Scientist: A helical tyrosine, with a histidine and a phenylalanine nearby, marks this site on glucosamine-6-phosphate deaminase.

The target sequence: MRLIPLLDKNQVGRWSALYIAEKIKSYKPTAERPFVLGCPTGGTPLATYQHLIELHKQGELSFEHVVTFNMDEYVGIPSDHPESYYSFMHNNFFSQIDIPAENINLLDGNAEDLEAECARYEAKIKQYGKINLFMGGVGVDGHIAFNEPASSLASRTRVKTLTEDTRMVNSRFFDSLEQVPKLALTVGVGTLLDSEEILILVTGHNKAQALEAAVEGSVNHLWTISALQLHPKAMIVCDQPSTMELKVKTVRYFHELEAENIKNI

The starting nanobody, numbered sequentially rather than by an antibody scheme: QLQLVESGGGLVQAGGSMRLSCAASGFSFIYSMGWHRQAPGKQRELVAKIQGGYIKYDDSVKGRFTISRDNTKNTVYLQMNSLKVEDTAVYYCAATDARPPSPEEYWGQGTQVTVSS

The predicted pose of the binder on its target:
Amino acid sequence: MRLIPLLDKNQVGRWSALYIAEKIKSYKPTAERPFVLGCPTGGTPLATYQHLIELHKQGELSFEHVVTFNMDEYVGIPSDHPESYYSFMHNNFFSQIDIPAENINLLDGNAEDLEAECARYEAKIKQYGKINLFMGGVGVDGHIAFNEPASSLASRTRVKTLTEDTRMVNSRFFDSLEQVPKLALTVGVGTLLDSEEILILVTGHNKAQALEAAVEGSVNHLWTISALQLHPKAMIVCDQPSTMELKVKTVRYFHELEAENIKNI
Amino acid sequence: QLQLVESGGGLVQAGGSMRLSCAASGFSFIYSMGWHRQAPGKQRELVAKIQGGYIKYDDSVKGRFTISRDNTKNTVYLQMNSLKVEDTAVYYCAATDARPPSPEEYWGQGTQVTVSS
Repeated sequence: MRLIPLLDKNQVGRWSALYIAEKIKSYKPTAERPFVLGCPTGGTPLATYQHLIELHKQGELSFEHVVTFNMDEYVGIPSDHPESYYSFMHNNFFSQIDIPAENINLLDGNAEDLEAECARYEAKIKQYGKINLFMGGVGVDGHIAFNEPASSLASRTRVKTLTEDTRMVNSRFFDSLEQVPKLALTVGVGTLLDSEEILILVTGHNKAQALEAAVEGSVNHLWTISALQLHPKAMIVCDQPSTMELKVKTVRYFHELEAENIKNI
Repeated sequence: QLQLVESGGGLVQAGGSMRLSCAASGFSFIYSMGWHRQAPGKQRELVAKIQGGYIKYDDSVKGRFTISRDNTKNTVYLQMNSLKVEDTAVYYCAATDARPPSPEEYWGQGTQVTVSS
């Protein structure tokens, strides 16, 4: 595992965007061999998306041959609902870059057969071989996507019941708690681990326990982010507040290993 | 219900100008809009596309054609200047919806543009 300790969430966003841009450019994607990018929603990736958009507007980066897959989606809301993850991705990323509509892959939360939709999504990922880089965030409880505590570390894309805590947190985006969906579709931990590379962004002091579990803890399903320890090309990019539960020697060790990769941020 | 209606085509002399319009009705969301053209015996080809803050032109029309969109009316325009005989074709409006389960592409009926020498 690599750990990239940076000063603040702005540096996390910039560093991660430059890393993604270099992976895309060095891959030299074409229509026949696209770069496959896994995309999260939420507040954490916003700075990364903004920097990627800036690189695109400057003419330094094209998404014409990038294919995207998102992590999750609510069940039972219109796909154009302001709080849908389609709307999030459109408003904060897709509408400002040159990605073709046919290259955007999202889970359909309104499919008649939700299990068949999950199987379709898994098959579509396998059609491309591997996701080249899967970017994600982490919950305060250490979950990745909607793989909440006690989710199998071998789990696949599936229907998931949202916890009361998740629904309470998300209720700020709806008119009432009752309007918050009770179900979601989510990629599994195993689905994420099949990726060629994994890039997890961890920002804020409220993520400090999750980051400690990921880096210094044991691999266990109560902290599904801890499964990153099994992946040969997993990377965590974090800010200083999120390191508050790590040992000083751990942070210093990775800062020394990554010094050349950090010094120009 | 979902409709794309083109207008503004017709006959024009070489070197002249023409403006095409396309009104989209019945759409709750549009990812991108654009223009394609098909000359007799040729395949349909992209002329211009507008996707939020991104605009793409075919190389043959750069500097002569301008695409724009009025988001309040869901209308896309193609301003065609310095027209050439080679620009003679049927011009089709297209709109794309990128919502799941798969992207959907919608086409207008086309409008004839004829450039005389």

Colleague: All the structures and binding changes here are computed, not measured.

Scientist: The template is the best design so far. In the binder's CDR1 loop, Phe29 rests against target Tyr86 and His90. Where does Phe29Tyr land?

Colleague: On par in the predictions, so the template stays. The ring keeps both contacts and hydrogen-bonds to target His90, while binder Gln51 gains a bond to target Phe94's backbone. These bonds may only repay the cost of displacing water.

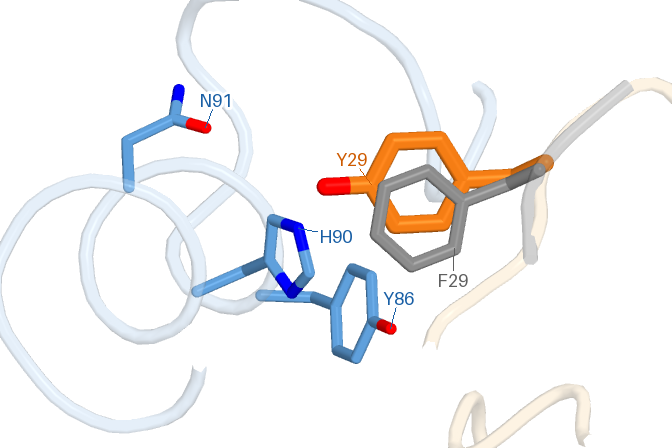
Phe29Tyr near target Tyr86, His90 and Asn91, with the old side chain gray, the new orange and target residues blue. Here and below, any dashes link polar atoms that lie close in one sampled model; only those that persist from model to model count as bonds in the text.

Scientist: Binder Tyr31 touches target His90, Phe94, Ala101 and Ile104 and hydrogen-bonds to the backbone of Phe94 and Ile99. In CDR2, Tyr54 meets target His56, Ile97 and Asp98. Does Tyr31Ser with Tyr54Phe help or hurt?

Colleague: It is predicted to hurt badly, leaving no reliable placement. Serine may leave a hydrophobic patch uncovered, though either edit could be responsible.

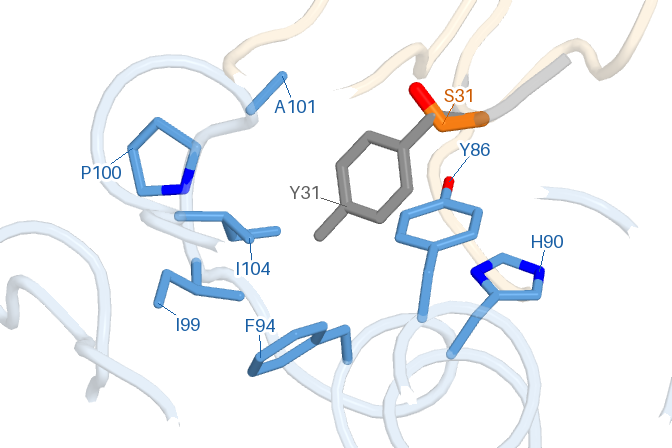
Tyr31Ser overlaid on the template's pose, near target His90, Phe94 and Ile104.

Scientist: Binder Gln51, in CDR2, hydrogen-bonds to the backbone of target Ile97 and Ile99. What would you expect from Gln51Leu with Tyr54Arg?

Colleague: Probably much weaker binding. No convincing complex emerges. Leucine's side chain cannot hydrogen-bond, and arginine replaces a ring with a flexible charge; both could matter.

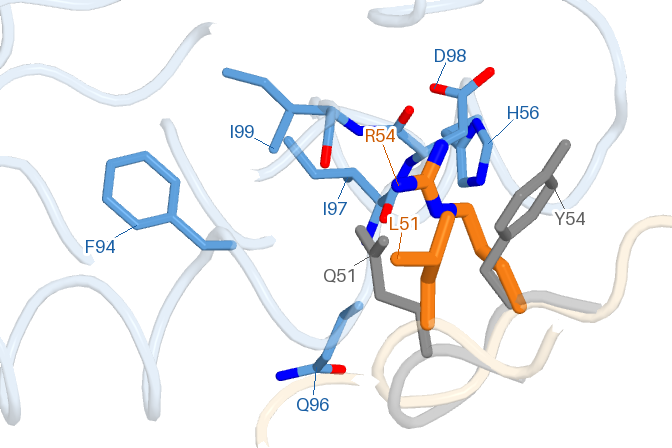
Gln51Leu and Tyr54Arg overlaid on the template's pose, near target His56, Ile97 and Ile99.

Scientist: In the binder's CDR3, Ala98 touches target Ala101, and Pro100 lies along target Leu106, Leu107 and Asp108. Does Ala98Val with Pro100Ala retain, exceed or fall short of the template's binding?

Colleague: The prediction falls far short, with the orientation uncertain. Losing proline may loosen the loop, or branched valine may fit poorly.

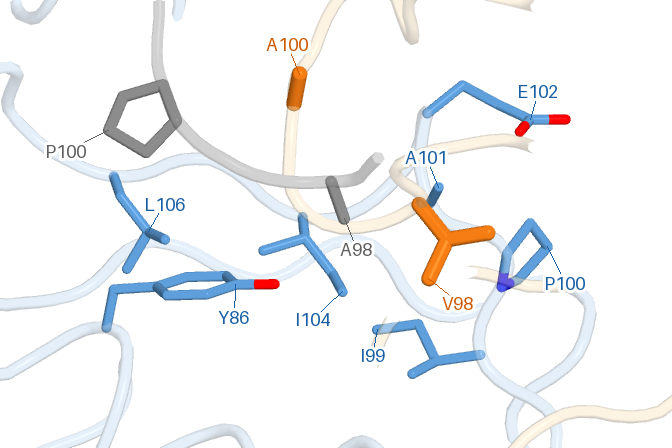
Ala98Val and Pro100Ala overlaid on the template's pose, near target Ala101 and Leu106.

Scientist: Binder Pro103, also in CDR3, contacts target Ala101 and Glu102. Is binding diminished by Gln51Asn with Pro103Gly?

Colleague: Yes, sharply in the model, which cannot settle on an arrangement. Asparagine may not reach the target backbone, and glycine may make the loop too mobile.

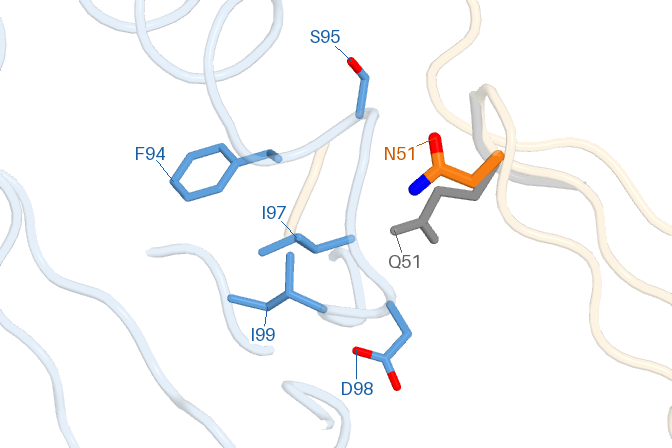
Gln51Asn overlaid on the template's pose, near target Ile97 and Ile99.

Scientist: Tyr31Phe removes the hydroxyl that bonds to the target backbone. Where does it land?

Colleague: Above the template in predicted binding, so it is carried forward. The ring keeps its packing without those bonds, and binder Gln51 gains one to target Phe94's backbone. The hydroxyl apparently contributes less than it costs to bury.

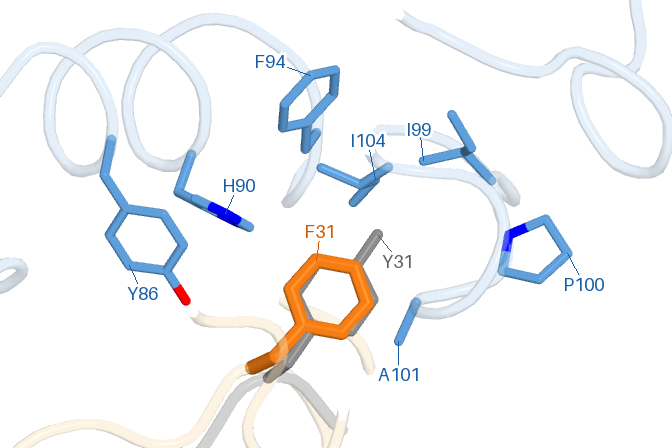
Tyr31Phe among target His90, Phe94, Ala101 and Ile104.

Scientist: Binder Arg99, in CDR3, leans on target Ser79 and Tyr86. Does Arg99Met with Pro103Asn help or hurt?

Colleague: It hurts predicted binding greatly, and no dependable pose remains. Arginine's charge or proline's stiffness may be missed.

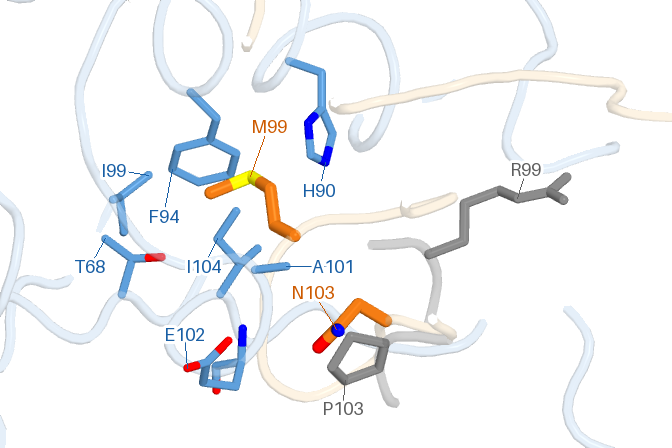
Arg99Met and Pro103Asn overlaid on the template's pose, with target His90, Ala101 and Glu102.

Scientist: What would you expect from Phe31Thr with Pro103Ile, replacing residues that both touch target Ala101?

Colleague: Probably far weaker binding, with the docking unresolved. Threonine may be too small and polar to replace the ring, but the proline is lost too.

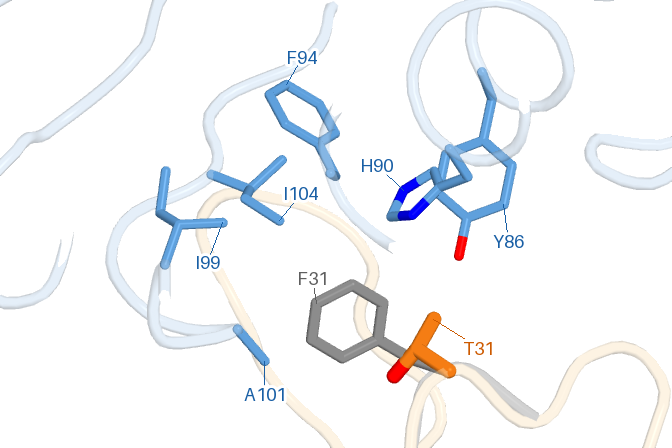
Phe31Thr overlaid on the template's pose, near target Phe94 and Ala101.

Scientist: Binder Phe31 and Gln51 both contact target Phe94. Does Phe31Tyr with Gln51Asn retain, exceed or fall short of the template's binding?

Colleague: It is predicted to fall far short, without a trustworthy structure. It restores the less favored tyrosine, and the shorter amide may miss the target backbone.

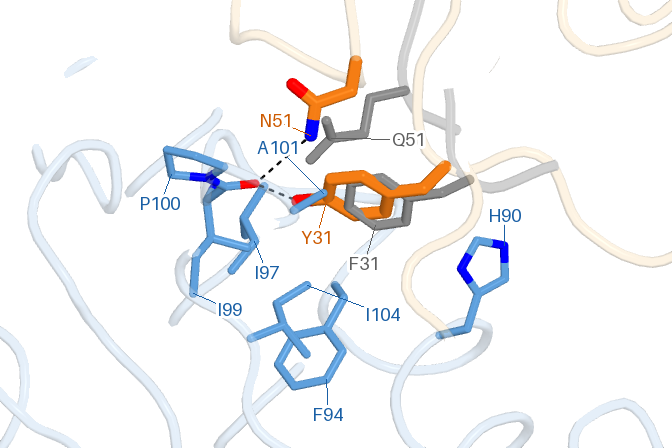
Phe31Tyr and Gln51Asn near target Phe94, Ile97 and Ile99.

Scientist: Tyr54Ile removes the ring beside target His56, Ile97 and Asp98. Is binding diminished?

Colleague: Yes, severely in the prediction. Isoleucine trades target Asp98 for Gln96, and binder Gly53 loses its backbone bond to target Ser95. A branched side chain may shift the loop where a flat ring fits.

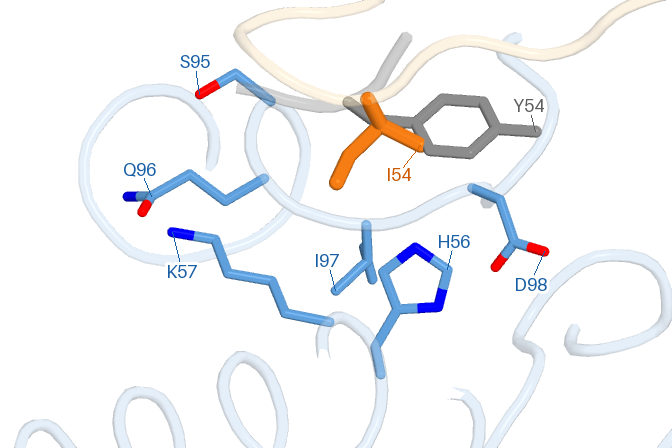
Tyr54Ile beside target His56, Gln96, Ile97 and Asp98.

Scientist: Binder Phe29 still meets target Tyr86 and His90, and binder Pro100 now touches target Leu106 and Asp108. Where does Phe29Tyr with Pro100Arg land?

Colleague: Far below the template, as modelled. The tyrosine only grazes target His90, and the arginine only brushes target Tyr86. Binder Pro101 picks up target Asp108, but binder Ser28 loses its hydrogen bond to target Asp80. Since Phe29Tyr alone is neutral on the starting design, arginine is the likelier cause.

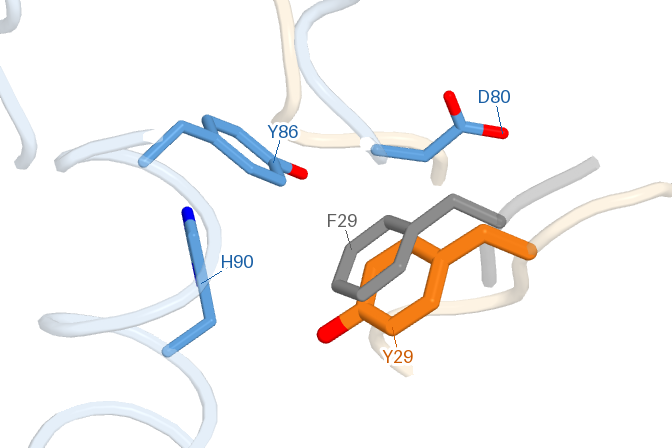
Phe29Tyr near target Asp80, Tyr86 and His90.

Scientist: Pro100Lys with Pro103Lys replaces the prolines against target Leu106 and Glu102, respectively. Does that help or hurt?

Colleague: It hurts heavily in the model, and the binder cannot be placed with confidence. Despite nearby target acids, loop shape may matter more than added positive charge.

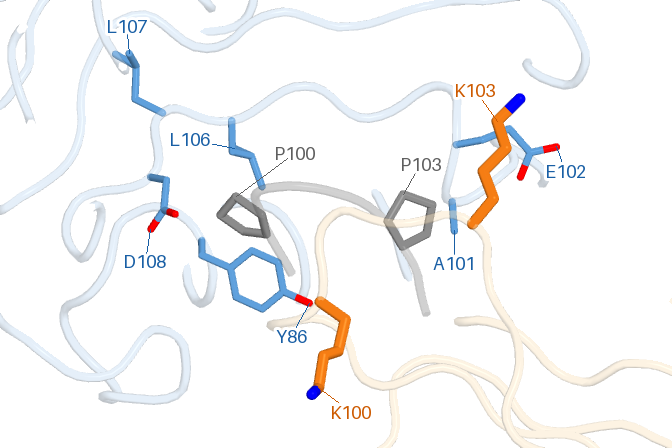
Pro100Lys and Pro103Lys overlaid on the template's pose, near target Glu102, Leu106 and Asp108.

Scientist: What would you expect from Pro100Tyr alone, at that contact with target Leu106 and Asp108?

Colleague: Probably weaker binding. Tyrosine adds target Tyr86, Leu107 and a bond to Leu106's backbone, but binder Ala98 leaves target Ala101. The extra contacts may not compensate for a changed loop shape.

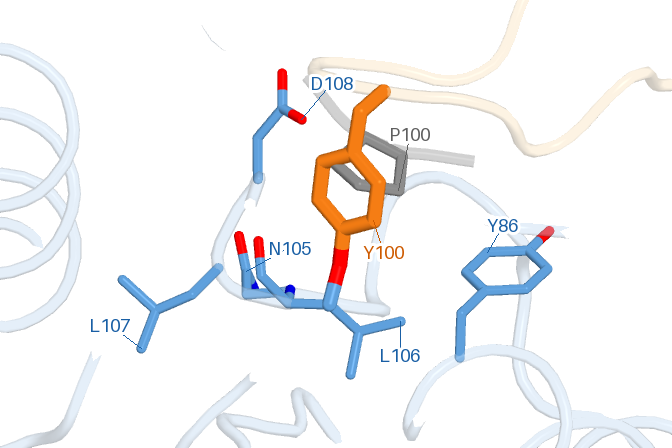
Pro100Tyr beside target Tyr86, Leu106, Leu107 and Asp108.

Scientist: Binder Gly53 bonds backbone to backbone with target Ser95, and binder Ala98 touches only target Ala101. Does Gly53Thr with Ala98Tyr retain, exceed or fall short of the template's binding?

Colleague: It exceeds it in the prediction, and both edits join the template. Threonine keeps the backbone bond, while tyrosine spans target Tyr86, Phe94, Ala101, Ile104 and Leu106. Binder Asp97 gains a hydrogen bond to target Tyr86, though binder Gln51 loses its bond to target Phe94. Filling hydrophobic space is a plausible reason, but neither edit is tested alone.

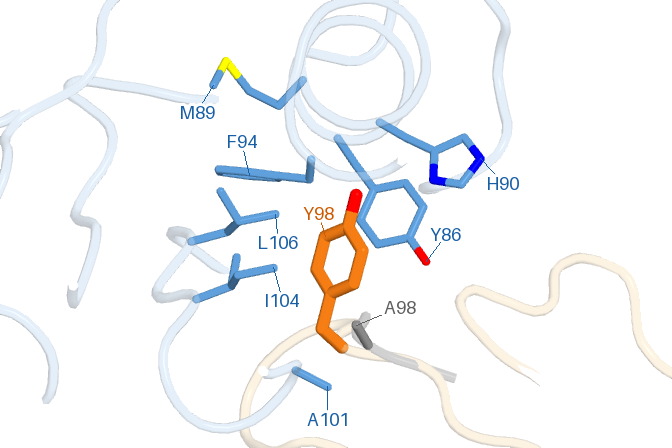
Ala98Tyr among target Tyr86, Phe94, Ile104 and Leu106.

Scientist: Binder Phe29 and Phe31 both touch target His90. Is binding diminished by Phe29Tyr with Phe31Leu?

Colleague: No, predicted binding is enhanced, and this becomes the template. Tyr29 now contacts target Asp80, Tyr86, Ser87 and His90, hydrogen-bonding to Ser87 and Asn91. Leucine keeps target Phe94 and Ala101. Binder Gln51 and Tyr98 gain bonds to the target backbone at Phe94 and Tyr86, respectively. Binder Thr53, Tyr54 and Pro103 lose target Ser95, Ile97 and Glu102, in that order. The smaller leucine may let the neighboring tyrosines settle, though the credit belongs to the pair.

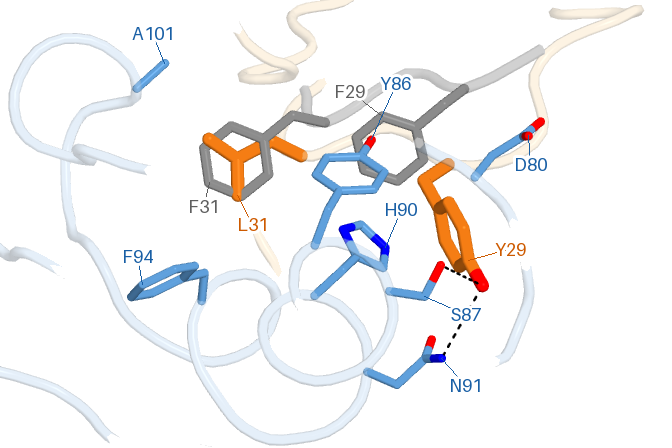
Phe29Tyr and Phe31Leu near target Ser87, His90, Asn91 and Phe94.

Scientist: Binder Tyr98 now covers the hydrophobic patch and bonds to the backbone of target Tyr86 and His90. Where does Tyr98Leu land?

Colleague: Far below the template in computed binding. Leucine loses those bonds and the packing against target His90 and Leu106, although binder Leu31 gains target Ser95. The position seems to need tyrosine's reach and hydroxyl, beyond hydrophobicity alone.

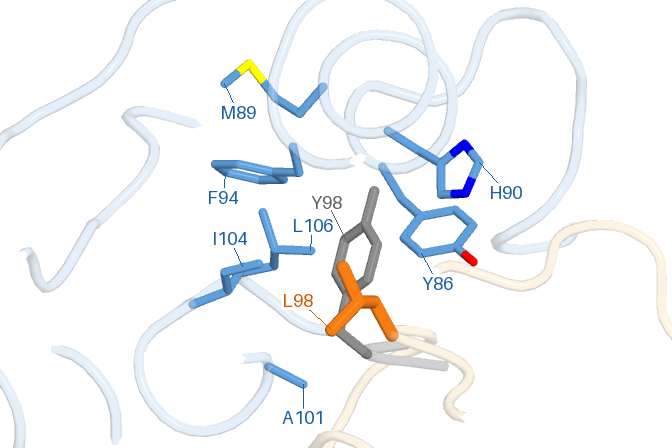
Tyr98Leu among target Tyr86, His90, Phe94 and Leu106.

Scientist: In CDR1, Ile30 just skims target His90, while Leu31 meets target Phe94 and Ala101. Does Ile30Val with Leu31Val help or hurt?

Colleague: It is predicted to hurt greatly, with no credible bound arrangement. Valine may be too short at 31, or Ile30 may support the loop; the contacts cannot tell us which.

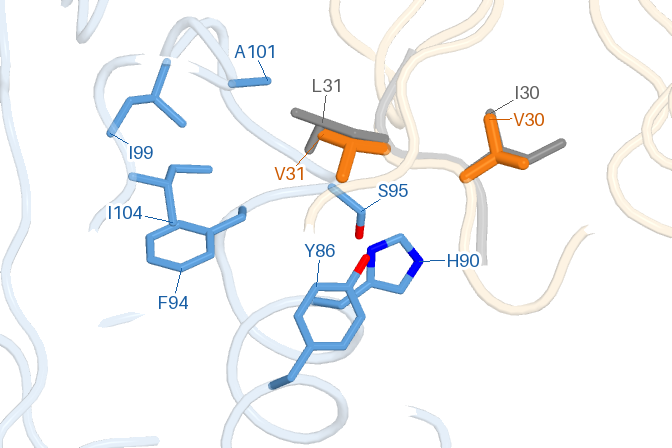
Ile30Val and Leu31Val overlaid on the template's pose, near target His90, Phe94 and Ala101.

Scientist: Which design ranks best overall?

Colleague: The one carrying Phe29Tyr, Tyr31Leu, Gly53Thr and Ala98Tyr. Its predicted binding is far better than the start's, with moderate confidence in the interface.

Its sequence: QLQLVESGGGLVQAGGSMRLSCAASGFSYILSMGWHRQAPGKQRELVAKIQGTYIKYDDSVKGRFTISRDNTKNTVYLQMNSLKVEDTAVYYCAATDYRPPSPEEYWGQGTQVTVSS

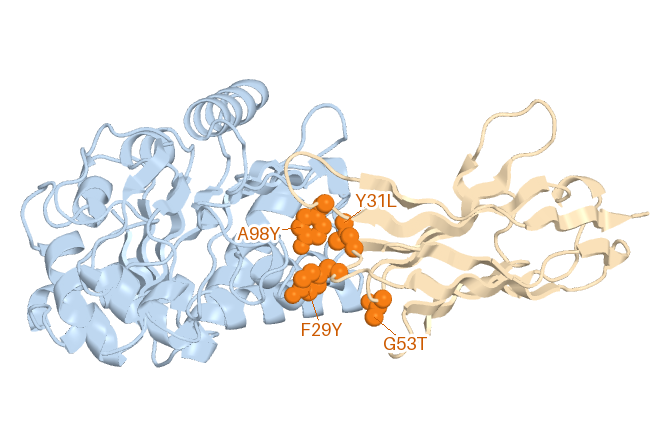
The final complex, target pale blue and binder pale orange, with side chains that differ from the start as orange spheres.

Scientist: What does this target want from a binder?

Colleague: The predictions favor tyrosine at binder position 98, covering the patch around target Tyr86 and Phe94 and bonding to its backbone. Beside it, they favor hydrophobic phenylalanine at 31 or, better, leucine paired with a hydrogen-bonding Tyr29. Around that core, the binder does best keeping Gln51 for the target backbone, Tyr54 against target His56, Arg99 against target Tyr86, and prolines at 100 and 103.

They disfavor aliphatic replacements for the binder's tyrosines, namely isoleucine at 54 and leucine at 98, as well as tyrosine at 100. On the less direct evidence of paired edits, they also argue against serine, threonine or valine at 31, replacing Gln51, and exchanging either proline for a flexible or charged residue.